# Designing a minibinder against adenylate kinase isoenzyme 6

The target, adenylate kinase isoenzyme 6: MKLPNILLTGTPGVGKTTLGKELASRSGLKYVNVGDLAREGHLYDGYDEEYGCPILDEDRVVDELEPQMTEGGVIVDYHGCDFFPERWFHIVFVLRTDNGILYKRLETRGYHEKKLQDNIQCEIFQVLYEEAMASYKEEIVHQLPSNEPEQLEDNINQISKWIEQWVKDHNP

The starting binder: RKELAEKFYEALQSYVEDMSDDPDFLEKLSPTFKEMVEAFLDYTDGDEDPDAGDLLSFIRSVLRGPIRRRLI

Backbone model:
Amino acid sequence: MKLPNILLTGTPGVGKTTLGKELASRSGLKYVNVGDLAREGHLYDGYDEEYGCPILDEDRVVDELEPQMTEGGVIVDYHGCDFFPERWFHIVFVLRTDNGILYKRLETRGYHEKKLQDNIQCEIFQVLYEEAMASYKEEIVHQLPSNEPEQLEDNINQISKWIEQWVKDHNP
Amino acid sequence: RKELAEKFYEALQSYVEDMSDDPDFLEKLSPTFKEMVEAFLDYTDGDEDPDAGDLLSFIRSVLRGPIRRRLI
């Protein structure tokens, strides 16, 4: 049975993880959090002394995920997308959160100073939406509002219907 | 230089006003916008006639580094 691959992307704090886990639970697709994958597999290529954090090894992430992505039926969750092979994804969702709401969410997570400023500016200037539009065909890139719990449920329902239709279309 | 900087600063303010109605939010970001414009003008120094699209592209490229590669 052929199953679709889905990318969930967007600024940290927009709700990718919550949506991805719920979609996986309802659809039976596999959920992959790239951040968790990197930590568990030590998929690092150096350390950034200025920010005090590991640097993601994008090539090793791609190598690690390639077998699953070839099998299909994977929901990938990450705040970047330009290093993934374009052929991996059948659809891309960019979650968007209103600036004021996102600011409060990031403060609640303990973000402050430069980290808070950089991440909120990332959403203001639509950095991840523009990255997705530059990396994939525009017809497979969709923005989703992610401000309220009601929108989360609407998004789950719409994507679940898309998955059902995609499976129907590719498994005649 | 100063007239060009003011032009680009005003373009950023207009862009953010279109994206948010909260004046307190805009005020919090104002110092950062001036830094962004000055960095952009230094980046294009001696170059042709940059426009607002060039500024936005520059800002996005600067912001991608910290976000894309790091586990934040």

Every structure and every effect of a sequence change described here is computed, not measured.

## Helix 2 and the tail

The first mutant combines D24F and F25I in binder helix 2. Its predicted affinity is greatly improved. Asp24 has no steady contact, whereas Phe24 packs on target Tyr103. Ile25 keeps target Asn99 and Tyr103 and trades Ile120 and Ile124 for Gly100, while binder Val16 picks up target Ile124 and Phe125. Added nonpolar packing may explain the gain, but neither replacement can be credited alone. Both are carried forward.

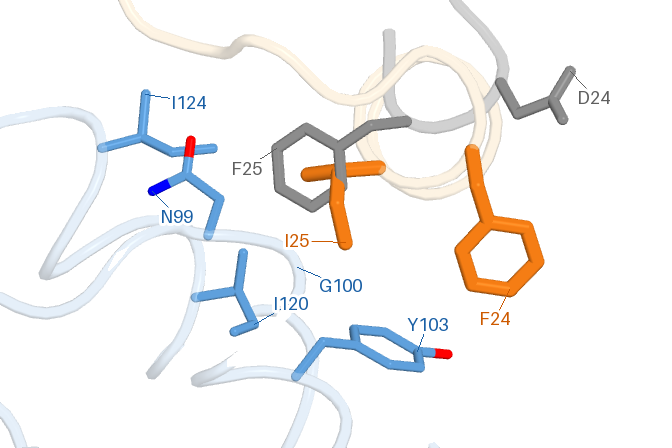
D24F and F25I beside target Asn99, Gly100, Tyr103, Ile120 and Ile124, with old side chains gray, new ones orange and target residues blue. Each close-up shows one of several predicted models, with close polar atoms joined by dashes; the text counts only contacts that most of the models share.

F33G in helix 2, together with R70F in the tail loop, appears in the prediction to impair binding severely. Phe33 has no steady contact beforehand, while Arg70 touches target Asp48, Tyr51, Cys53 and His79. The mutant cannot be placed reliably on the target, so contacts cannot assign blame. Neither replacement is kept.

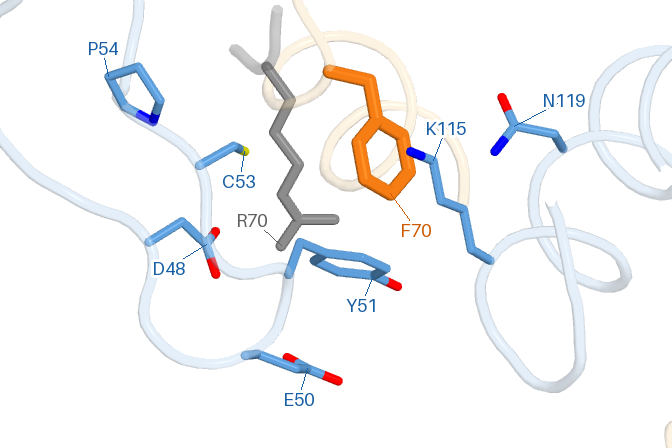
R70F near target Asp48, Tyr51, Cys53 and Pro54.

Against the best design so far, F33G alone likely loses on predicted binding. Neither residue steadily touches the target, yet neighboring contacts shift: binder Phe24 leaves target Tyr103, and Ile25 leaves target Asn99. Glycine favors helices poorly and removes a large side chain, so it may loosen the binder's own structure. Phe33 stays.

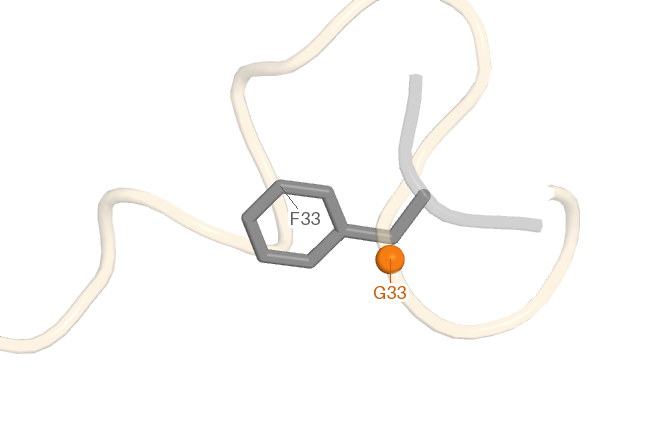
F33G, with no target residue close enough to draw.

## Around target Phe125 and Tyr103

Variant R60W, in helix 3, is predicted to be strongly affinity-lowering. Arg60 hydrogen-bonds to the backbone of target Phe125 and packs on Val127 and Glu130. Tryptophan retains that bond and Glu130, but packs on Phe125 instead of Val127. A flexible, positive side chain may suit this acidic neighborhood better than a rigid ring, and Arg60 is retained.

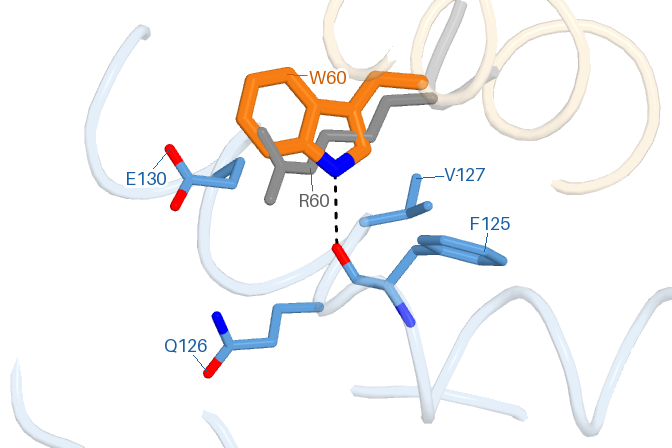
R60W beside target Phe125, Gln126, Val127 and Glu130.

Note that I25Q, in helix 2, is expected to weaken the complex. Ile25 packs on target Asn99, Gly100 and Tyr103, and glutamine keeps only Tyr103. Binder Met36 also loses target Gln121, although binder Lys28 gains a hydrogen bond to Tyr103. A polar amide probably fills this site less well than a hydrocarbon, so Ile25 remains.

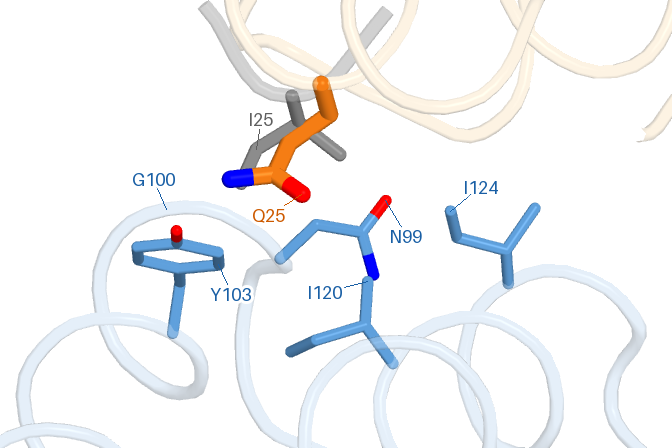
I25Q near target Asn99, Gly100 and Tyr103.

With I25L and, in helix 3, P66N, predicted affinity is essentially unaltered. Leu25 keeps nonpolar packing on target Asn99 and Tyr103 and exchanges Gly100 for Ile120. Position 66 moves from packing on target Tyr51 to hydrogen-bonding with Asp118, while binder Phe24 loses target Tyr103. The replacements could be individually neutral or could cancel, and neither is adopted.

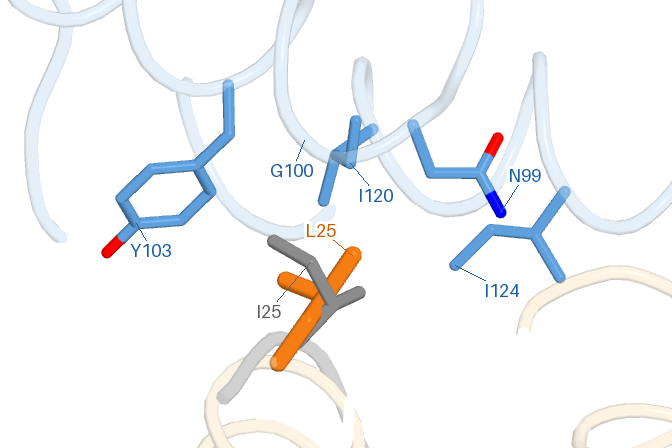
I25L near target Asn99, Gly100, Tyr103 and Ile120.

In the model, I59F in helix 3 appears to impair binding greatly. Both isoleucine and phenylalanine pack on target Phe125, so the contacts do not explain the loss. Several binder side chains already surround that ring, perhaps leaving no room for a larger one. Ile59 stays.

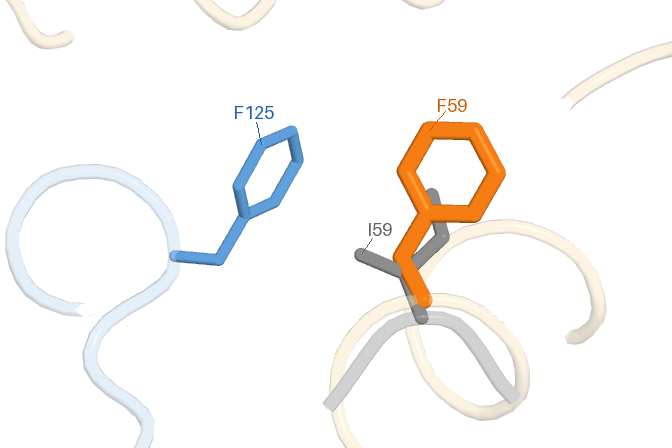
I59F beside target Phe125.

## The end of helix 3 and the tail

Against the best design so far, R60Y with the tail replacement L71Y is predicted to lose by a wide margin. Tyr60 keeps target Val127 and Glu130, but its hydrogen bond moves from the backbone of Phe125 to that of Glu131. Leu71 packs on target Ala38, Tyr44 and Pro54, whereas Tyr71 only grazes the surface around Pro54. The result echoes R60W, though either tyrosine could be responsible. Both are discarded.

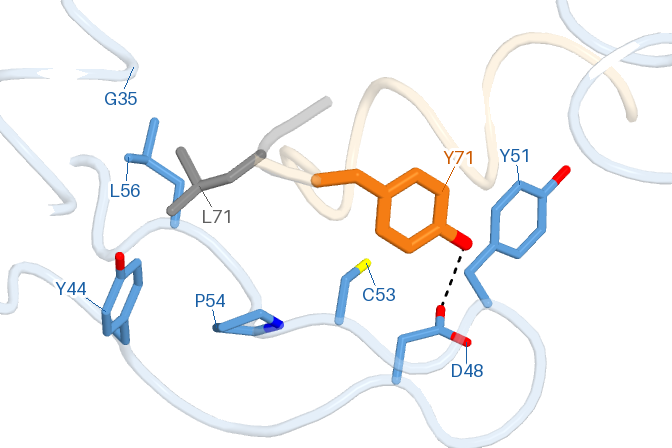
L71Y near target Tyr44, Cys53, Pro54 and Leu56.

Variant L71M is predicted to be affinity-preserving. Methionine holds target Tyr44 and Pro54 but lets go of Ala38, and binder Arg64 loses its salt bridge to target Asp82. A flexible nonpolar chain seems an adequate substitute here. With no clear gain, Leu71 remains.

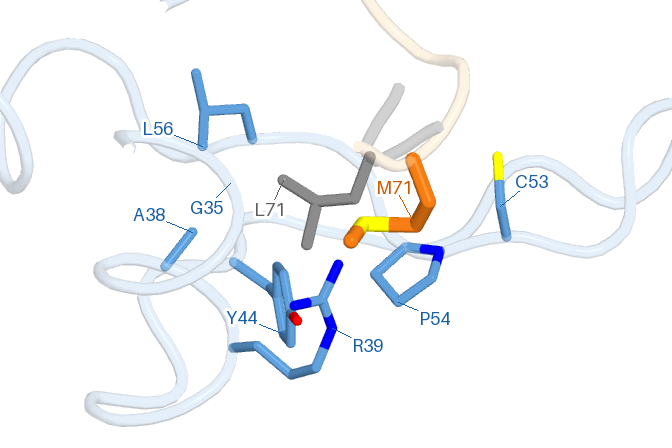
L71M near target Ala38, Tyr44 and Pro54.

R70Y is expected to leave the strength of the complex about unchanged. Tyrosine replaces the salt bridge to target Asp48 with a hydrogen bond, keeps Tyr51, Cys53 and the backbone bond to His79, and adds Ile55. The positive charge thus seems dispensable, but the replacement is not carried forward.

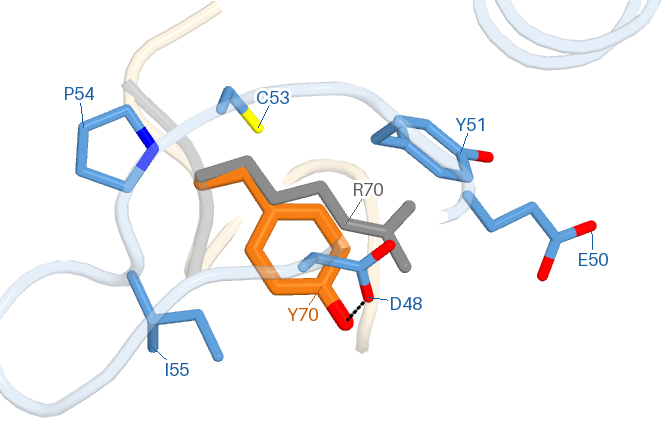
R70Y beside target Asp48, Tyr51, Cys53 and Ile55.

For R69Q, at the end of helix 3, computed affinity is about the same. Arg69 packs on target Ile55, shares a backbone hydrogen bond with Leu56 and forms a salt bridge with Glu58. Glutamine merely brushes Pro54 and Ile55. The lost interactions apparently contribute little, as is common for exposed salt bridges. Arg69 stays.

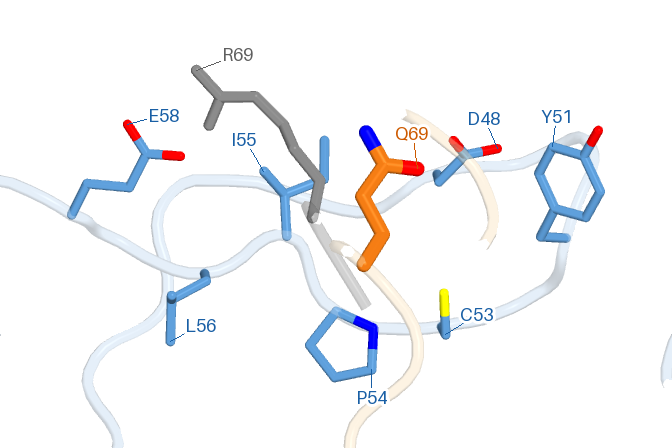
R69Q near target Pro54, Ile55, Leu56 and Glu58.

R70F alone appears to have no real effect on modelled binding. Phenylalanine gives up arginine's salt bridge to target Asp48 and its steady backbone bond to His79, making only glancing contacts. It is not adopted. The severe loss with F33G and R70F together therefore probably reflects the glycine, aggravated by the pairing.

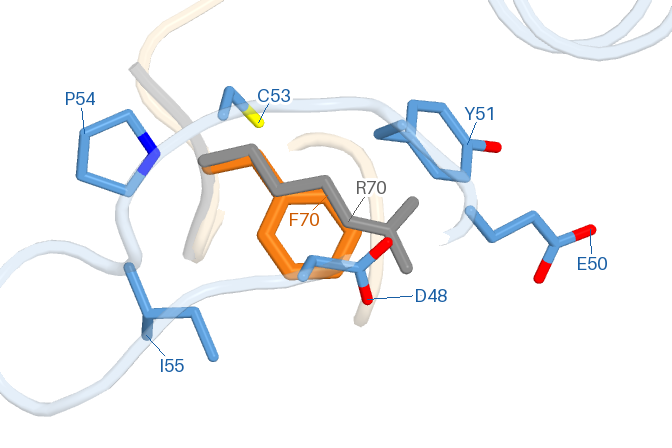
R70F near target Asp48, Tyr51, Cys53 and Ile55.

Compared with the best design so far, R70P is predicted to bind less well. Proline packs only on target Pro54, losing Asp48, Tyr51, Cys53 and the bond to His79. Since phenylalanine sheds much the same interactions without cost, proline's restriction of the backbone is the likelier cause. Arg70 is retained.

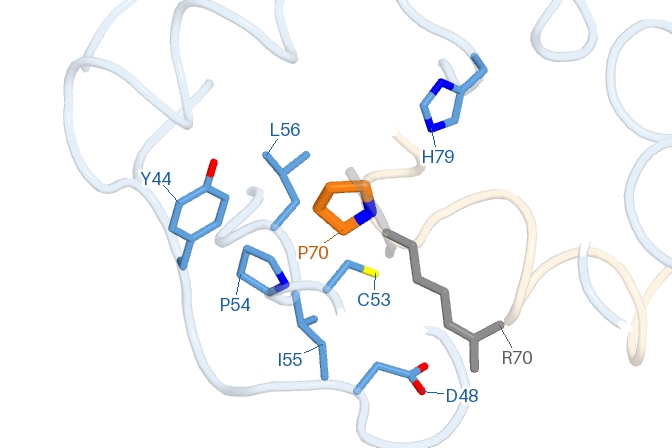
R70P near target Asp48, Cys53, Pro54 and His79.

## The target helix from Gln117 to Phe125

Variant P66K, in helix 3, is predicted to be affinity-enhancing. Proline packs on target Tyr51, whereas lysine packs on Asp118 and forms a salt bridge with it. Binder Leu63 also gains target Cys122. Asn66 reaches Asp118 too, in a double mutant that only ties, which suggests that charge or reach matters beyond simply removing proline. P66K joins the best design so far.

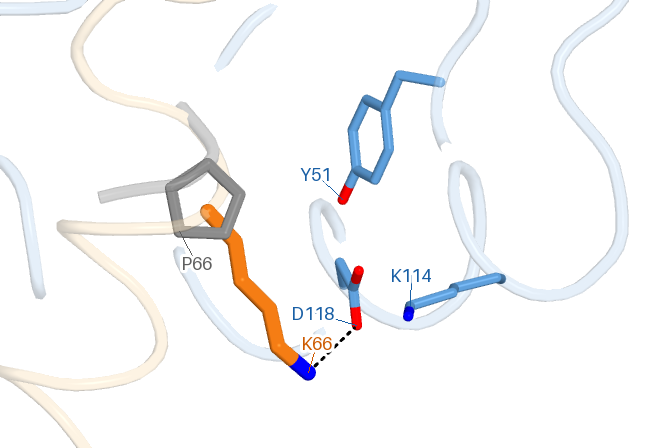
P66K with target Tyr51, Lys114 and Asp118.

Note that L29F, in helix 2, is expected to strengthen the complex. Leu29 touches target Gln117 and Gln121. Phenylalanine keeps both and adds Tyr103, Ile120 and Ile124, and binder Ile25 now reaches Ile124 as well. The larger ring plausibly fills a hydrophobic patch that leucine leaves uncovered. L29F is carried forward.

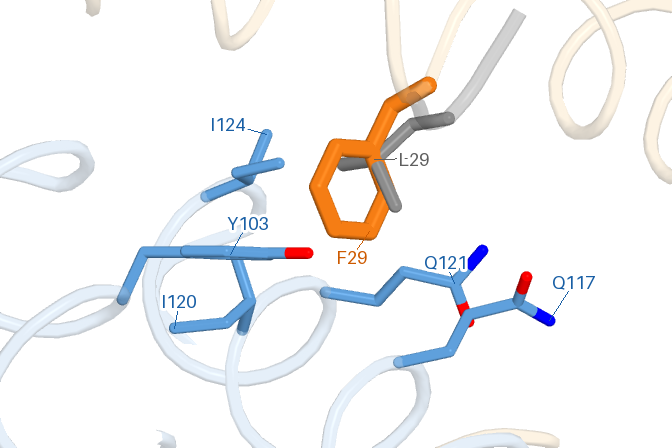
L29F among target Tyr103, Gln117, Ile120, Gln121 and Ile124.

With L12Y, in helix 1, predicted affinity is severely compromised. Tyrosine packs on target Phe125 just as leucine does, but binder Ile25 and Phe29 lose target Ile124, and binder Thr32 loses its hydrogen bond to target Gln121. The extra bulk and hydroxyl group may push helix 2 out of position. Leu12 stays.

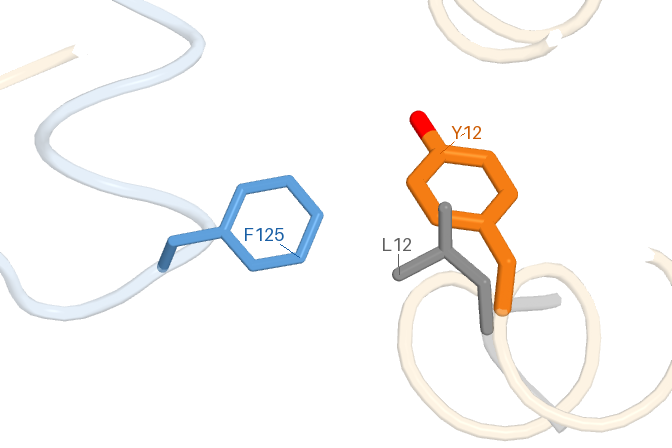
L12Y beside target Phe125.

## The whole interface

The best design overall carries D24F, F25I, L29F and P66K. Its interface is modelled with confidence, and it is predicted to bind far better than the starting binder.

Its sequence: RKELAEKFYEALQSYVEDMSDDPFILEKFSPTFKEMVEAFLDYTDGDEDPDAGDLLSFIRSVLRGKIRRRLI

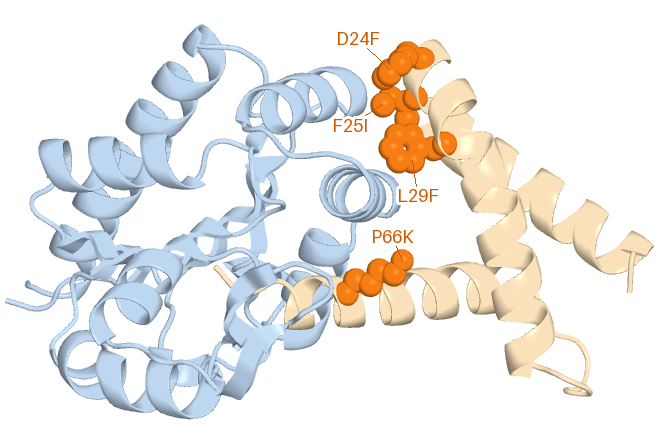
The final complex, with the target pale blue, the binder pale orange and the side chains that differ from the start as orange spheres.

The predictions favor a hydrophobic interface centered on target Phe125, surrounded by binder Leu12, Tyr15, Val16, Phe33, Met36, Leu56, Ile59 and Leu63. Positions 12 and 59 do better with their aliphatic side chains than with the larger rings tried, and position 33 should avoid glycine. The neighboring patch around target Tyr103, Ile120 and Ile124 does accept rings: it favors Phe29, and Phe24 paired with Ile25, but not glutamine at 25.

Near the target's acidic residues, the predictions favor long, positive side chains: Lys66 for Asp118, and arginine rather than an aromatic residue at 60, beside Glu130. Binder Arg64 and Arg68 also form modelled salt bridges, though neither is tested by replacement. Positions 69 to 71 are more forgiving, accepting glutamine at 69, tyrosine or phenylalanine at 70 and methionine at 71. Proline at 70 is disfavored, and tyrosine at 71 remains doubtful.